The target was an archease domain-containing protein with the sequence: MKKYEIVDGITSDVMFRAYGKTFEELIENSGEAMFSIVCDMEKVEDKEVLIVDVEGEDEKDLIHTWLSKLLTVIDTENMFFSKFKVLELDTDGEFRARVECHGEDVRSELILTIAKAVTYYKYSVERMKEPEEGWVATVVLDI

The starting design was a 63-residue minibinder: QHILFVRIRADHTEEQVREKLRQSPSFRRVRAENAGDPEYIREVEESFMRSFRLYRAREAAQQ

A model of the two together, with the target as the first chain:
Amino acid sequence: MKKYEIVDGITSDVMFRAYGKTFEELIENSGEAMFSIVCDMEKVEDKEVLIVDVEGEDEKDLIHTWLSKLLTVIDTENMFFSKFKVLELDTDGEFRARVECHGEDVRSELILTIAKAVTYYKYSVERMKEPEEGWVATVVLDI
Amino acid sequence: QHILFVRIRADHTEEQVREKLRQSPSFRRVRAENAGDPEYIREVEESFMRSFRLYRAREAAQQ
């Protein structure tokens, strides 16, 4: 009888794309995209707000830092979020955002996927001109 | 490195929000890392309070 076996070839990644007509909407929608994967976002109640500051070196770095900070916040604040609203955005010289994150304390029935990290694998943030002007972020989560 | 997160609600008073900010681990880190620049620390606090007022105003307009 074999005592154990190493199982090969399992990849634990999820990719999403988030879109926004403005960069503020991209920040908001990327947060929603990630939380739709990590929790049952439709059942997350809008009970409390966490105001989150983030900064980055450019638009691309700002989105990555934003999403990475949100994963950290789940661990440190024990909250899930269902709605995000940008209060302040600066993209002139420095890249800073202040965001309302609306949600509640984690309840076990809300938990879906544990995301370990926001990776840089295939990570992109780009301006779009077609079909209309806007932004798109492509993000891979390590699950 | 100046990353703030503070749990608040629209029905909190400004005094309550200021106290929550001052007790938060994130703001305590800002104070510790910038101990030699009290004007910067004050600016961070007042900037946060302005954001709370914007949040509260938006919540009131939606009701």

The binder's first strand paired with the target strand carrying V49, I51 and D53, placing side chains near the target's helical K69 and E77. The binder's third helix lay across the adjoining sheet, against target K85, L87, E88, R98 and E100.

All structures and effects described here were computed, and none rests on a binding measurement. Each candidate was built on and compared with the baseline, the best design up to that point.

## Candidate 1

Q1R + I8V changed the binder's first residue, which grazed target E55, and a strand residue that paired with target V49 and packed against I51. The candidate was expected to be a much stronger binder and became the baseline.

Both new residues kept the old contacts, while binder R7 exchanged a salt bridge to target E48 for one to E77. The smaller valine, well suited to strands, may have fitted better beside target I51, although its effect was not isolated.

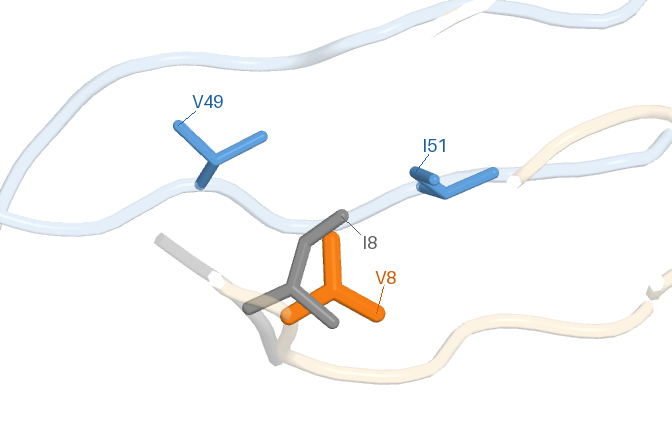
I8V is shown with target V49 and I51, with the old side chain in gray, the new one in orange and target residues in blue. These views use one predicted model apiece and draw its polar contacts as dashes; the discussion ignores those that don't recur across predictions.

## Candidate 2

R29I + L54M + Y55L altered the binder's helices. R29 lay near the like-charged target K69, L54 packed against target L87 and E88, and Y55 against target V49, I51, L87 and E100. This combination underperformed in silico.

I29 made no lasting contact, M54 only brushed target L87, and L55 retained just target V49 and E100. Thinner packing across the sheet probably outweighed any relief of charge repulsion.

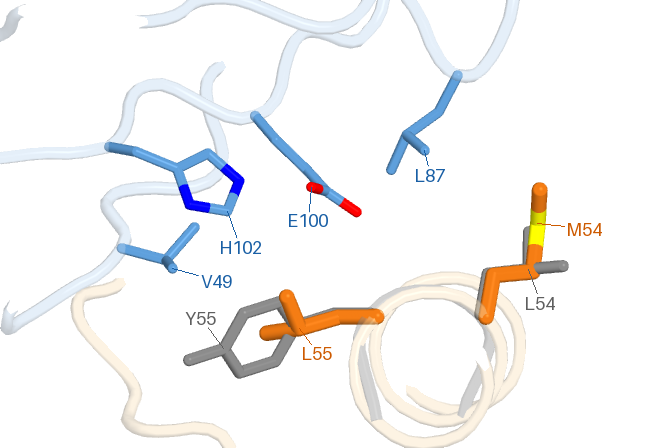
Y55L and L54M are shown with target V49, L87, E100 and H102, the old binder superimposed on the new pose.

## Candidate 3

In F5Q + Q23E + L54K, the strand residue F5 had rested on target L50, V52, V73 and E77. Q23, in the first helix, had no stable target contact, and L54 lay against target L87 and E88. The substitutions were predicted to improve binding, and all three entered the baseline.

Q5 hydrogen-bonded to target K69, T76 and E77 while still packing on L50. K54 kept contact with target L87 and bonded to its backbone, whereas E23 stayed off the interface. An amide can both donate and accept hydrogen bonds, so glutamine plausibly suited this polar patch better than phenylalanine, though K54 may share the credit.

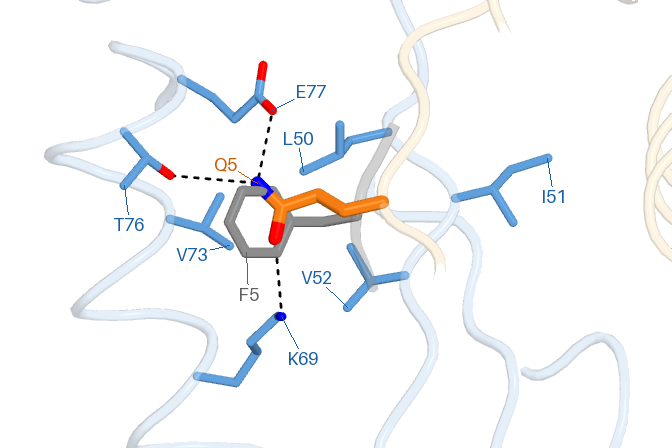
F5Q is shown with target L50, V52, K69, V73, T76 and E77.

## Candidate 4

R1I + L4E + Y55R replaced R1, loosely beside target E55 and R96; L4, whose backbone paired with target D53; and Y55, which covered target V49, E100 and H102. A much weaker binder was expected.

The complex could not be modelled reliably, leaving no new contacts to interpret. A glutamate beside target D53 may have been repelled, and arginine may have been a poor substitute for the packing of a flat ring.

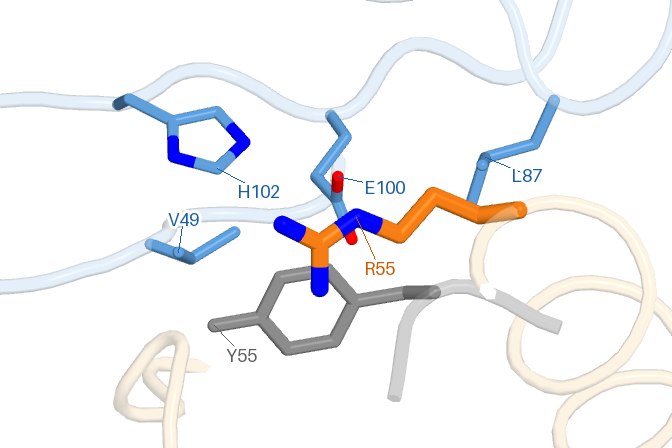
Y55R is shown with target V49, L87, E100 and H102.

## Candidate 5

R9Q + F48Y + Y55I changed the loop residue R9, which leaned on target E48, and two helix residues: F48, on target I51, and Y55, on target V49, E100 and H102. Binding was predicted to be greatly impaired.

Q9 scarcely reached target E48, while Y48 kept the I51 contact. I55 touched target I51 and E100 but not V49 or H102, and binder S51 and K54 lost hydrogen bonds to target E88 and L87. The shorter, branched side chain may have changed how the helix sat.

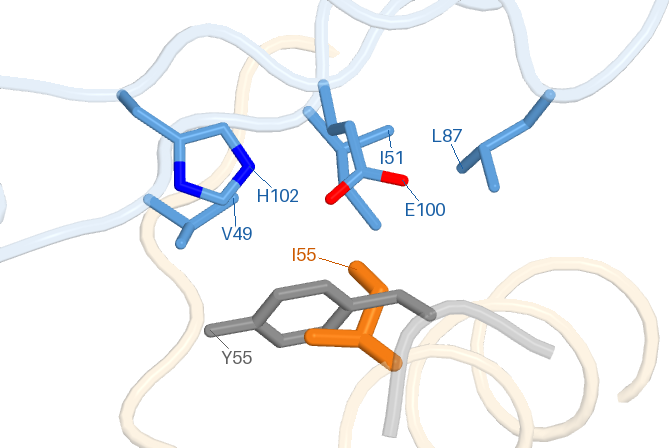
Y55I is shown with target V49, I51, L87, E100 and H102.

## Candidate 6

Before R1L + Q5F + K54R, R1 was only loosely engaged, Q5 bonded to target K69, T76 and E77, and K54 bonded to the backbone of target L87. The candidate underperformed by a wide margin in silico.

L1 packed on target E55, and F5 on target L50, V52 and E77. R54 formed a salt bridge with target E88 in place of the L87 bond. These gains apparently did not repay the lost hydrogen bonds, or the loss of binder R7's salt bridge to target E77.

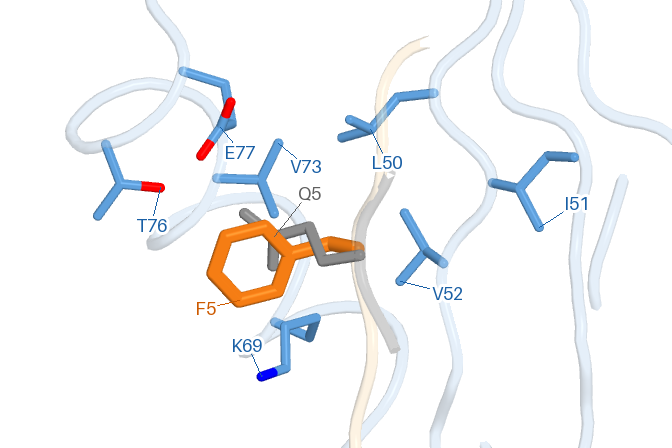
Q5F is shown with target L50, V52, K69, V73, T76 and E77.

## Candidate 7

Q5I + S51L exchanged two polar side chains for hydrocarbons. Q5 had bonded to target K69, T76 and E77, and S51, in the third helix, to target E88 and R98. The pair was predicted to impair binding severely.

I5 packed against target L50, K69 and E77, and L51 against target E88 and R98. Neither side chain could form hydrogen bonds, so the likely cost was covering charged groups without giving them a partner.

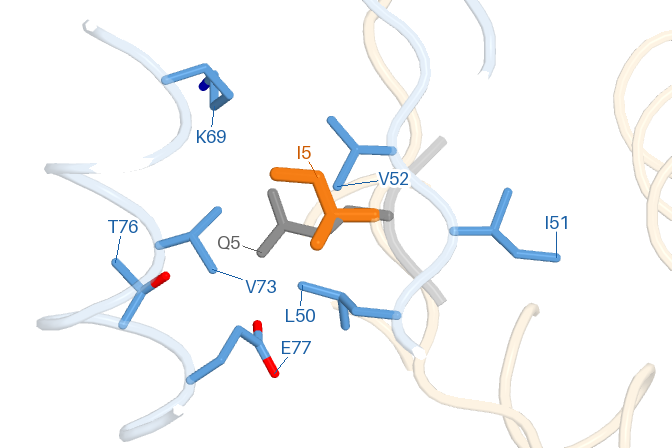
Q5I is shown with target L50, K69, T76 and E77.

## Candidate 8

S47D + F48Q + E59R fell entirely in the third helix. The backbone of S47 bonded to target R98, F48 packed on target I51, and E59 lay near the like-charged target D46 and E100. The result was expected to be a far weaker binder.

D47 formed a salt bridge with target R98, though close to the acidic E88, and R59 formed one with target D46. Q48 bonded to target R98 but left I51. Losing that hydrophobic contact, along with bonds from binder Q5 and R7 to target T76 and E77, may have outweighed the new charge pairs.

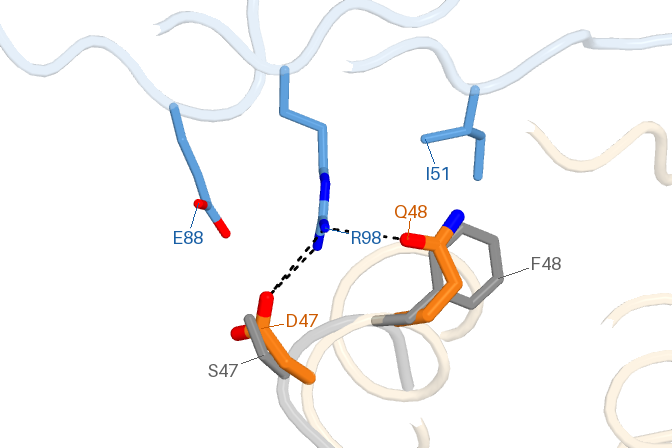
S47D and F48Q are shown with target I51, E88 and R98.

## Candidate 9

R7K + S47Y + F48E involved both strand and helix. R7 had formed salt bridges with target E48, E77 and D105, packed on M79 and bonded to the E77 backbone. S47 and F48 had met target R98 and I51, respectively. In silico, the candidate fell far below the baseline.

No dependable binding arrangement emerged. Lysine kept the charge but lacked arginine's broad hydrogen-bonding head, and E48 of the binder put a charge where a hydrophobic contact had been. Either could have contributed.

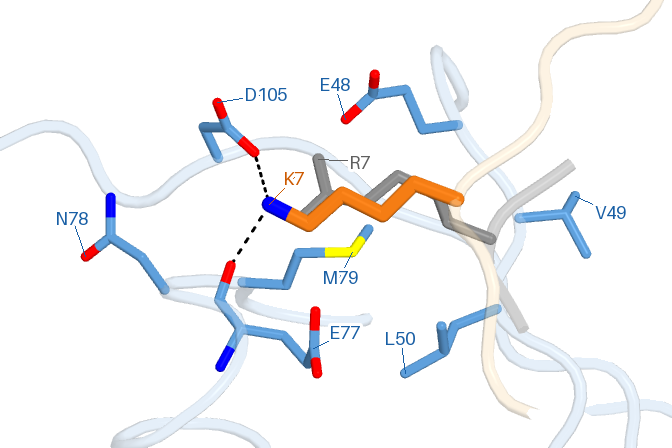
R7K is shown with target E48, M79, E77 and D105.

## Candidate 10

V6Q + V8N + S51F changed the valines that paired with target I51 and V49, and the serine bonded to target E88 and R98. A large impairment of binding was predicted.

The binder's position on the target was uncertain. Asparagine favors strands less than valine does and may have loosened the pairing, while phenylalanine may have crowded the serine's polar site.

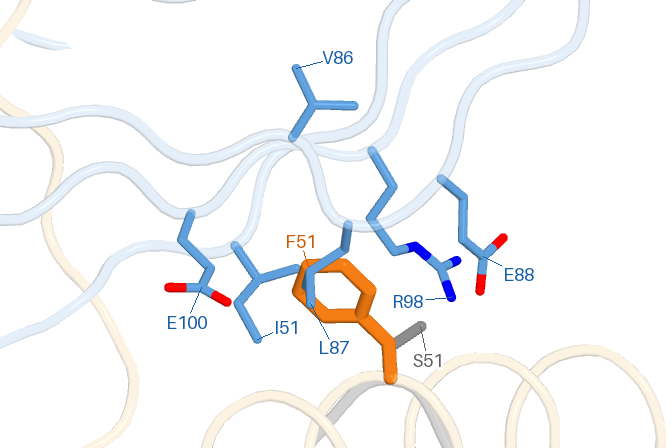
S51F is shown with target I51, E88, R98 and E100, the variant superimposed on the earlier design's pose.

## Candidate 11

V8I + F48R changed two residues that both packed on target I51, with V8 also touching target V49. The candidate was expected to be a much weaker binder.

It yielded no trustworthy complex. Isoleucine at position 8 had paired normally in the starting design, so suspicion fell more on arginine, which brought a charge to a hydrophobic contact near the positive target R98.

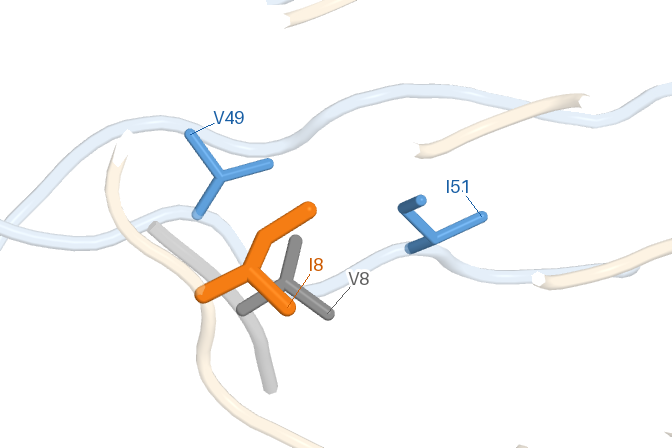
V8I is shown with target V49 and I51.

## Candidate 12

R7E + F48H + K54Q replaced the arginine among target E48, E77 and D105, the phenylalanine on target I51, and the lysine bonded to target L87. The design underperformed heavily in silico.

Its placement was too uncertain to assign contacts. Repulsion between E7 and the target's acidic cluster was a likely cause, although the helix substitutions may have added to it.

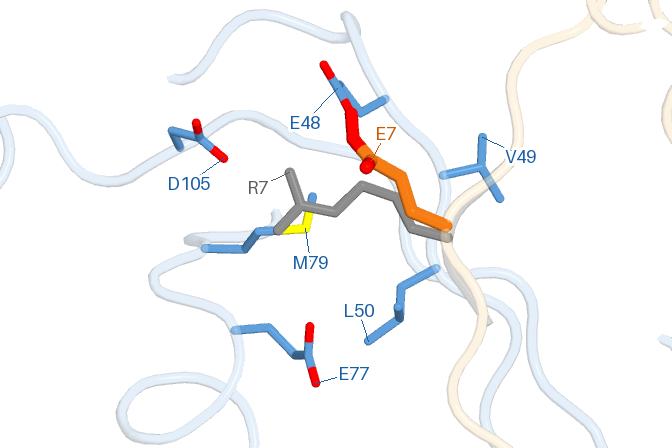
R7E is shown with target E48, E77, M79 and D105.

## Candidate 13

In V8M + Y55H, both original residues touched target V49. V8 also packed on target I51, and Y55 on target E100 and H102. These substitutions were predicted to impair binding.

M8 preserved the valine's contacts. H55 bonded to target E100 and touched L87 but left V49 and H102, while binder Q5 and K54 lost their bonds to target T76 and L87. The smaller ring probably covered the sheet less well, and new backbone pairing between binder A10 and target K47 did not appear to compensate.

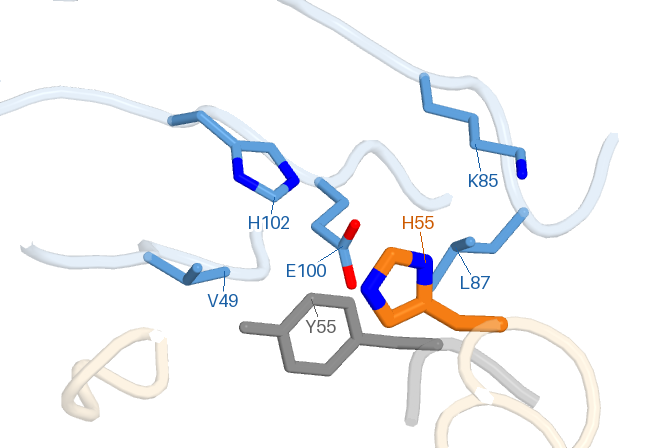
Y55H is shown with target V49, L87, E100 and H102.

## Candidate 14

H2Y + I3Q + S47D changed two residues just before the strand and one in the third helix. H2 had bonded to target R96, I3 had packed on target D53, V54 and E55, and the S47 backbone had bonded to target R98. The candidate outperformed the baseline in silico and replaced it.

Y2 made only glancing contacts. Q3 hydrogen-bonded to target E55 and K69, the latter no longer bonded to binder Q5, and D47 formed a salt bridge with target R98 despite the nearby E88. These polar pairings plausibly explained the gain. S47D had also appeared in candidate 8, where F48 was lost, so its own contribution remained uncertain.

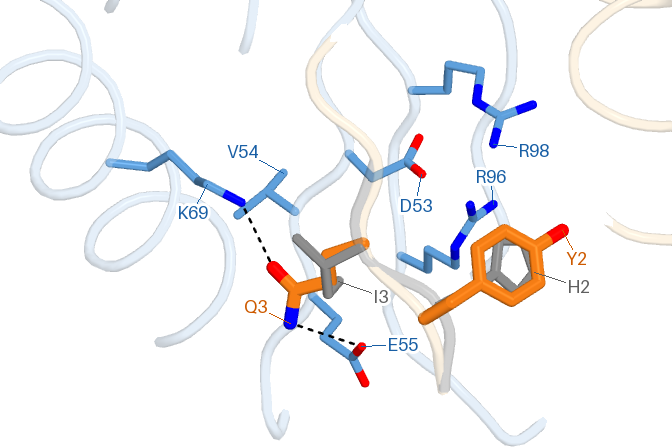
I3Q and H2Y are shown with target D53, E55, K69 and R96.

## Candidate 15

L4S + R7H + R58H altered L4, paired with target D53; R7, in the target's acidic cluster; and the helix residue R58, which packed on target K85 and formed a salt bridge with E100. A far weaker binder was expected.

S4 kept the pairing and bonded to target D53 through its side chain. H7 only skimmed target E48, V49 and L50, and H58 reduced the E100 interaction to a hydrogen bond. Shorter and mostly uncharged, histidine probably could not replace the arginines' salt bridges.

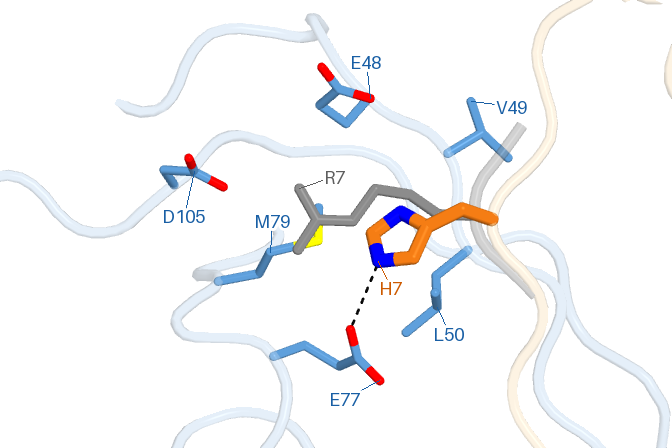
R7H is shown with target E48, V49, L50, E77 and D105.

## Candidate 16

L4N + R7F + V8F lay wholly in the strand, where L4 and V8 paired with target D53 and V49, and R7 reached target E48, E77 and D105. Binding was predicted to suffer greatly.

No credible complex was obtained. F7 offered the acidic cluster no counter-charge, and F8 may have been too bulky beside target I51.

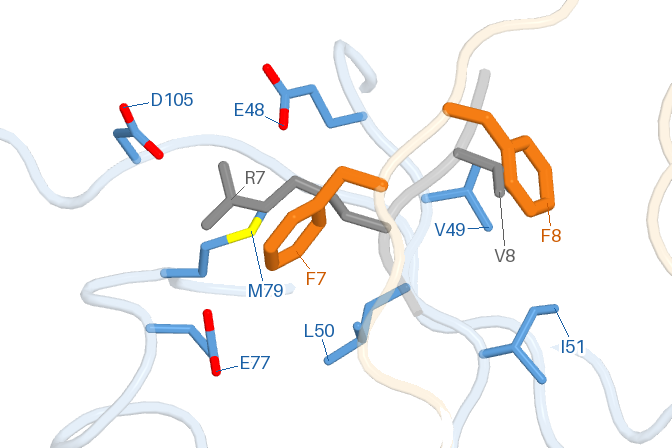
R7F and V8F are shown with target E48, V49, I51, E77 and D105.

## Candidate 17

R1K + L4I + D47G changed R1, which rested against the like-charged target R96; L4, paired with target D53; and D47, the salt-bridge partner of target R98. This candidate underperformed in silico.

I4 preserved the backbone bonds, K1 grazed target E55 and R96, and G47 hardly met target R98. The lost salt bridge and glycine's tendency to destabilize helices were the likeliest explanations.

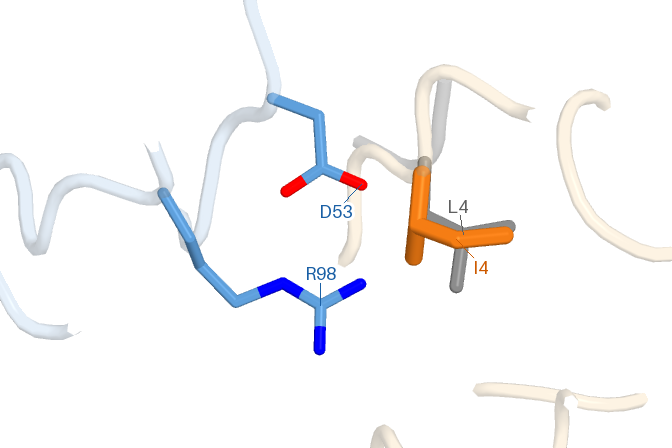
L4I is shown with target D53 and R98.

## Candidate 18

L4Y + S51E enlarged the strand residue opposite target D53 and the helix residue bonded to target E88 and R98. The pair was predicted to impair binding sharply.

The modelled interface was unreliable. Glutamate might have paired with target R98, but it would also have faced the negative E88 in a space that perhaps suited only a small residue. The tyrosine's part could not be separated.

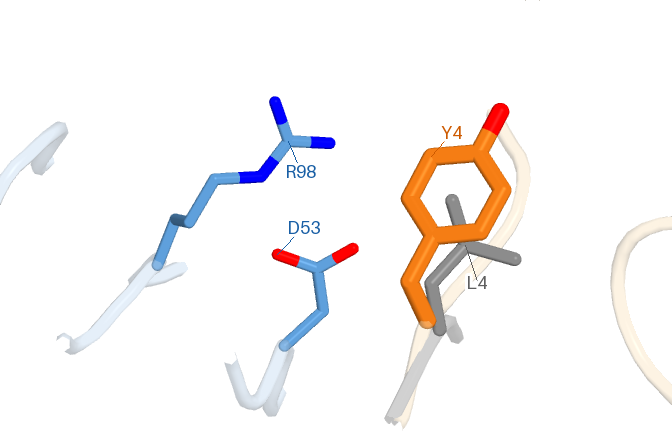
L4Y is shown with target D53 and R98.

## Candidate 19

Q5Y + R9D + E59H replaced Q5, bonded to target T76 and E77; R9, resting on target E48; and E59, near the like-charged target E100. The candidate was expected to be a much weaker binder.

Y5 packed broadly on target L50, V52, K69, V73 and E77 but formed no hydrogen bonds there. Neither D9 nor H59 held a target contact. As with phenylalanine and isoleucine, packing at position 5 seemed a poor exchange for glutamine's bonds, and D9 may also have been repelled by target E48.

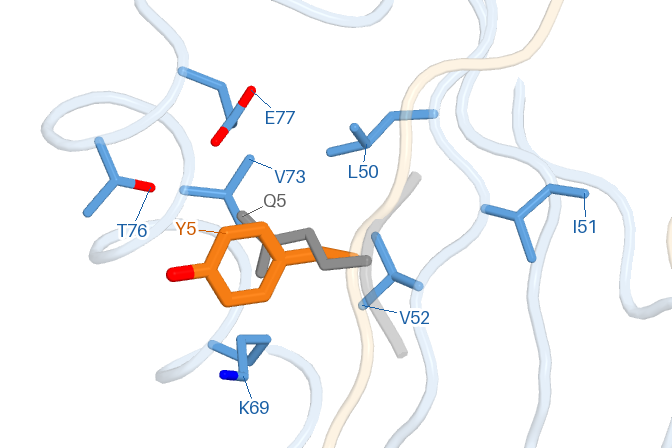
Q5Y is shown with target L50, V52, K69, V73, T76 and E77.

## The resulting design

Candidate 14 was the best design overall, carrying Q1R + H2Y + I3Q + F5Q + I8V + Q23E + S47D + L54K. It had a confidently modelled interface and was expected to be a much stronger binder than the starting design.

Its sequence was: RYQLQVRVRADHTEEQVREKLRESPSFRRVRAENAGDPEYIREVEEDFMRSFRKYRAREAAQQ

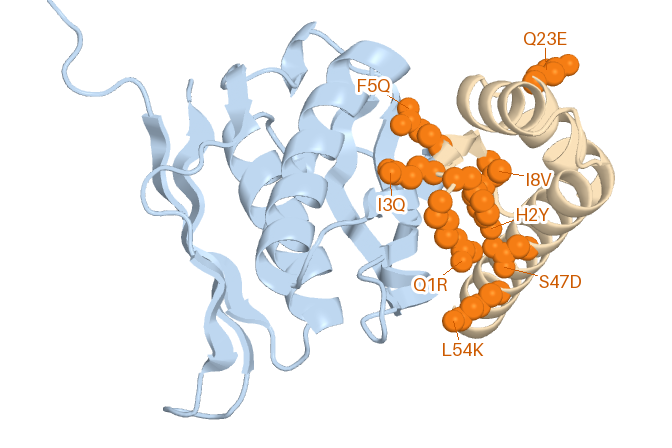
The whole final complex is shown with the target in pale blue, the binder in pale orange and the side chains that differ from the start as orange spheres.

## What the predictions favored

Because substitutions always came in groups, the preferences at single positions were inferences. The predictions favored a binder strand paired through positions 4, 6 and 8 with target D53, I51 and V49, using leucine at 4 and compact valines at 6 and 8. Along it, they favored glutamines at 3 and 5 to hydrogen-bond with target E55, K69, T76 and E77, and arginine at 7 to bridge target E48, E77 and D105.

On the binder's helix, they favored F48 against target I51 and Y55 across target V49 and E100. Around these rings, the preferred residues were polar: D47 for target R98, a small S51 for target E88 and R98, K54 for the target L87 backbone, and R58 for target E100.

The changes to avoid were hydrophobic or aromatic residues at 5, larger residues at 8 or 51, and replacement of R7, F48 or Y55, even with a similar side chain. An added salt bridge or broader packing generally did not rescue a candidate that had given up these interactions.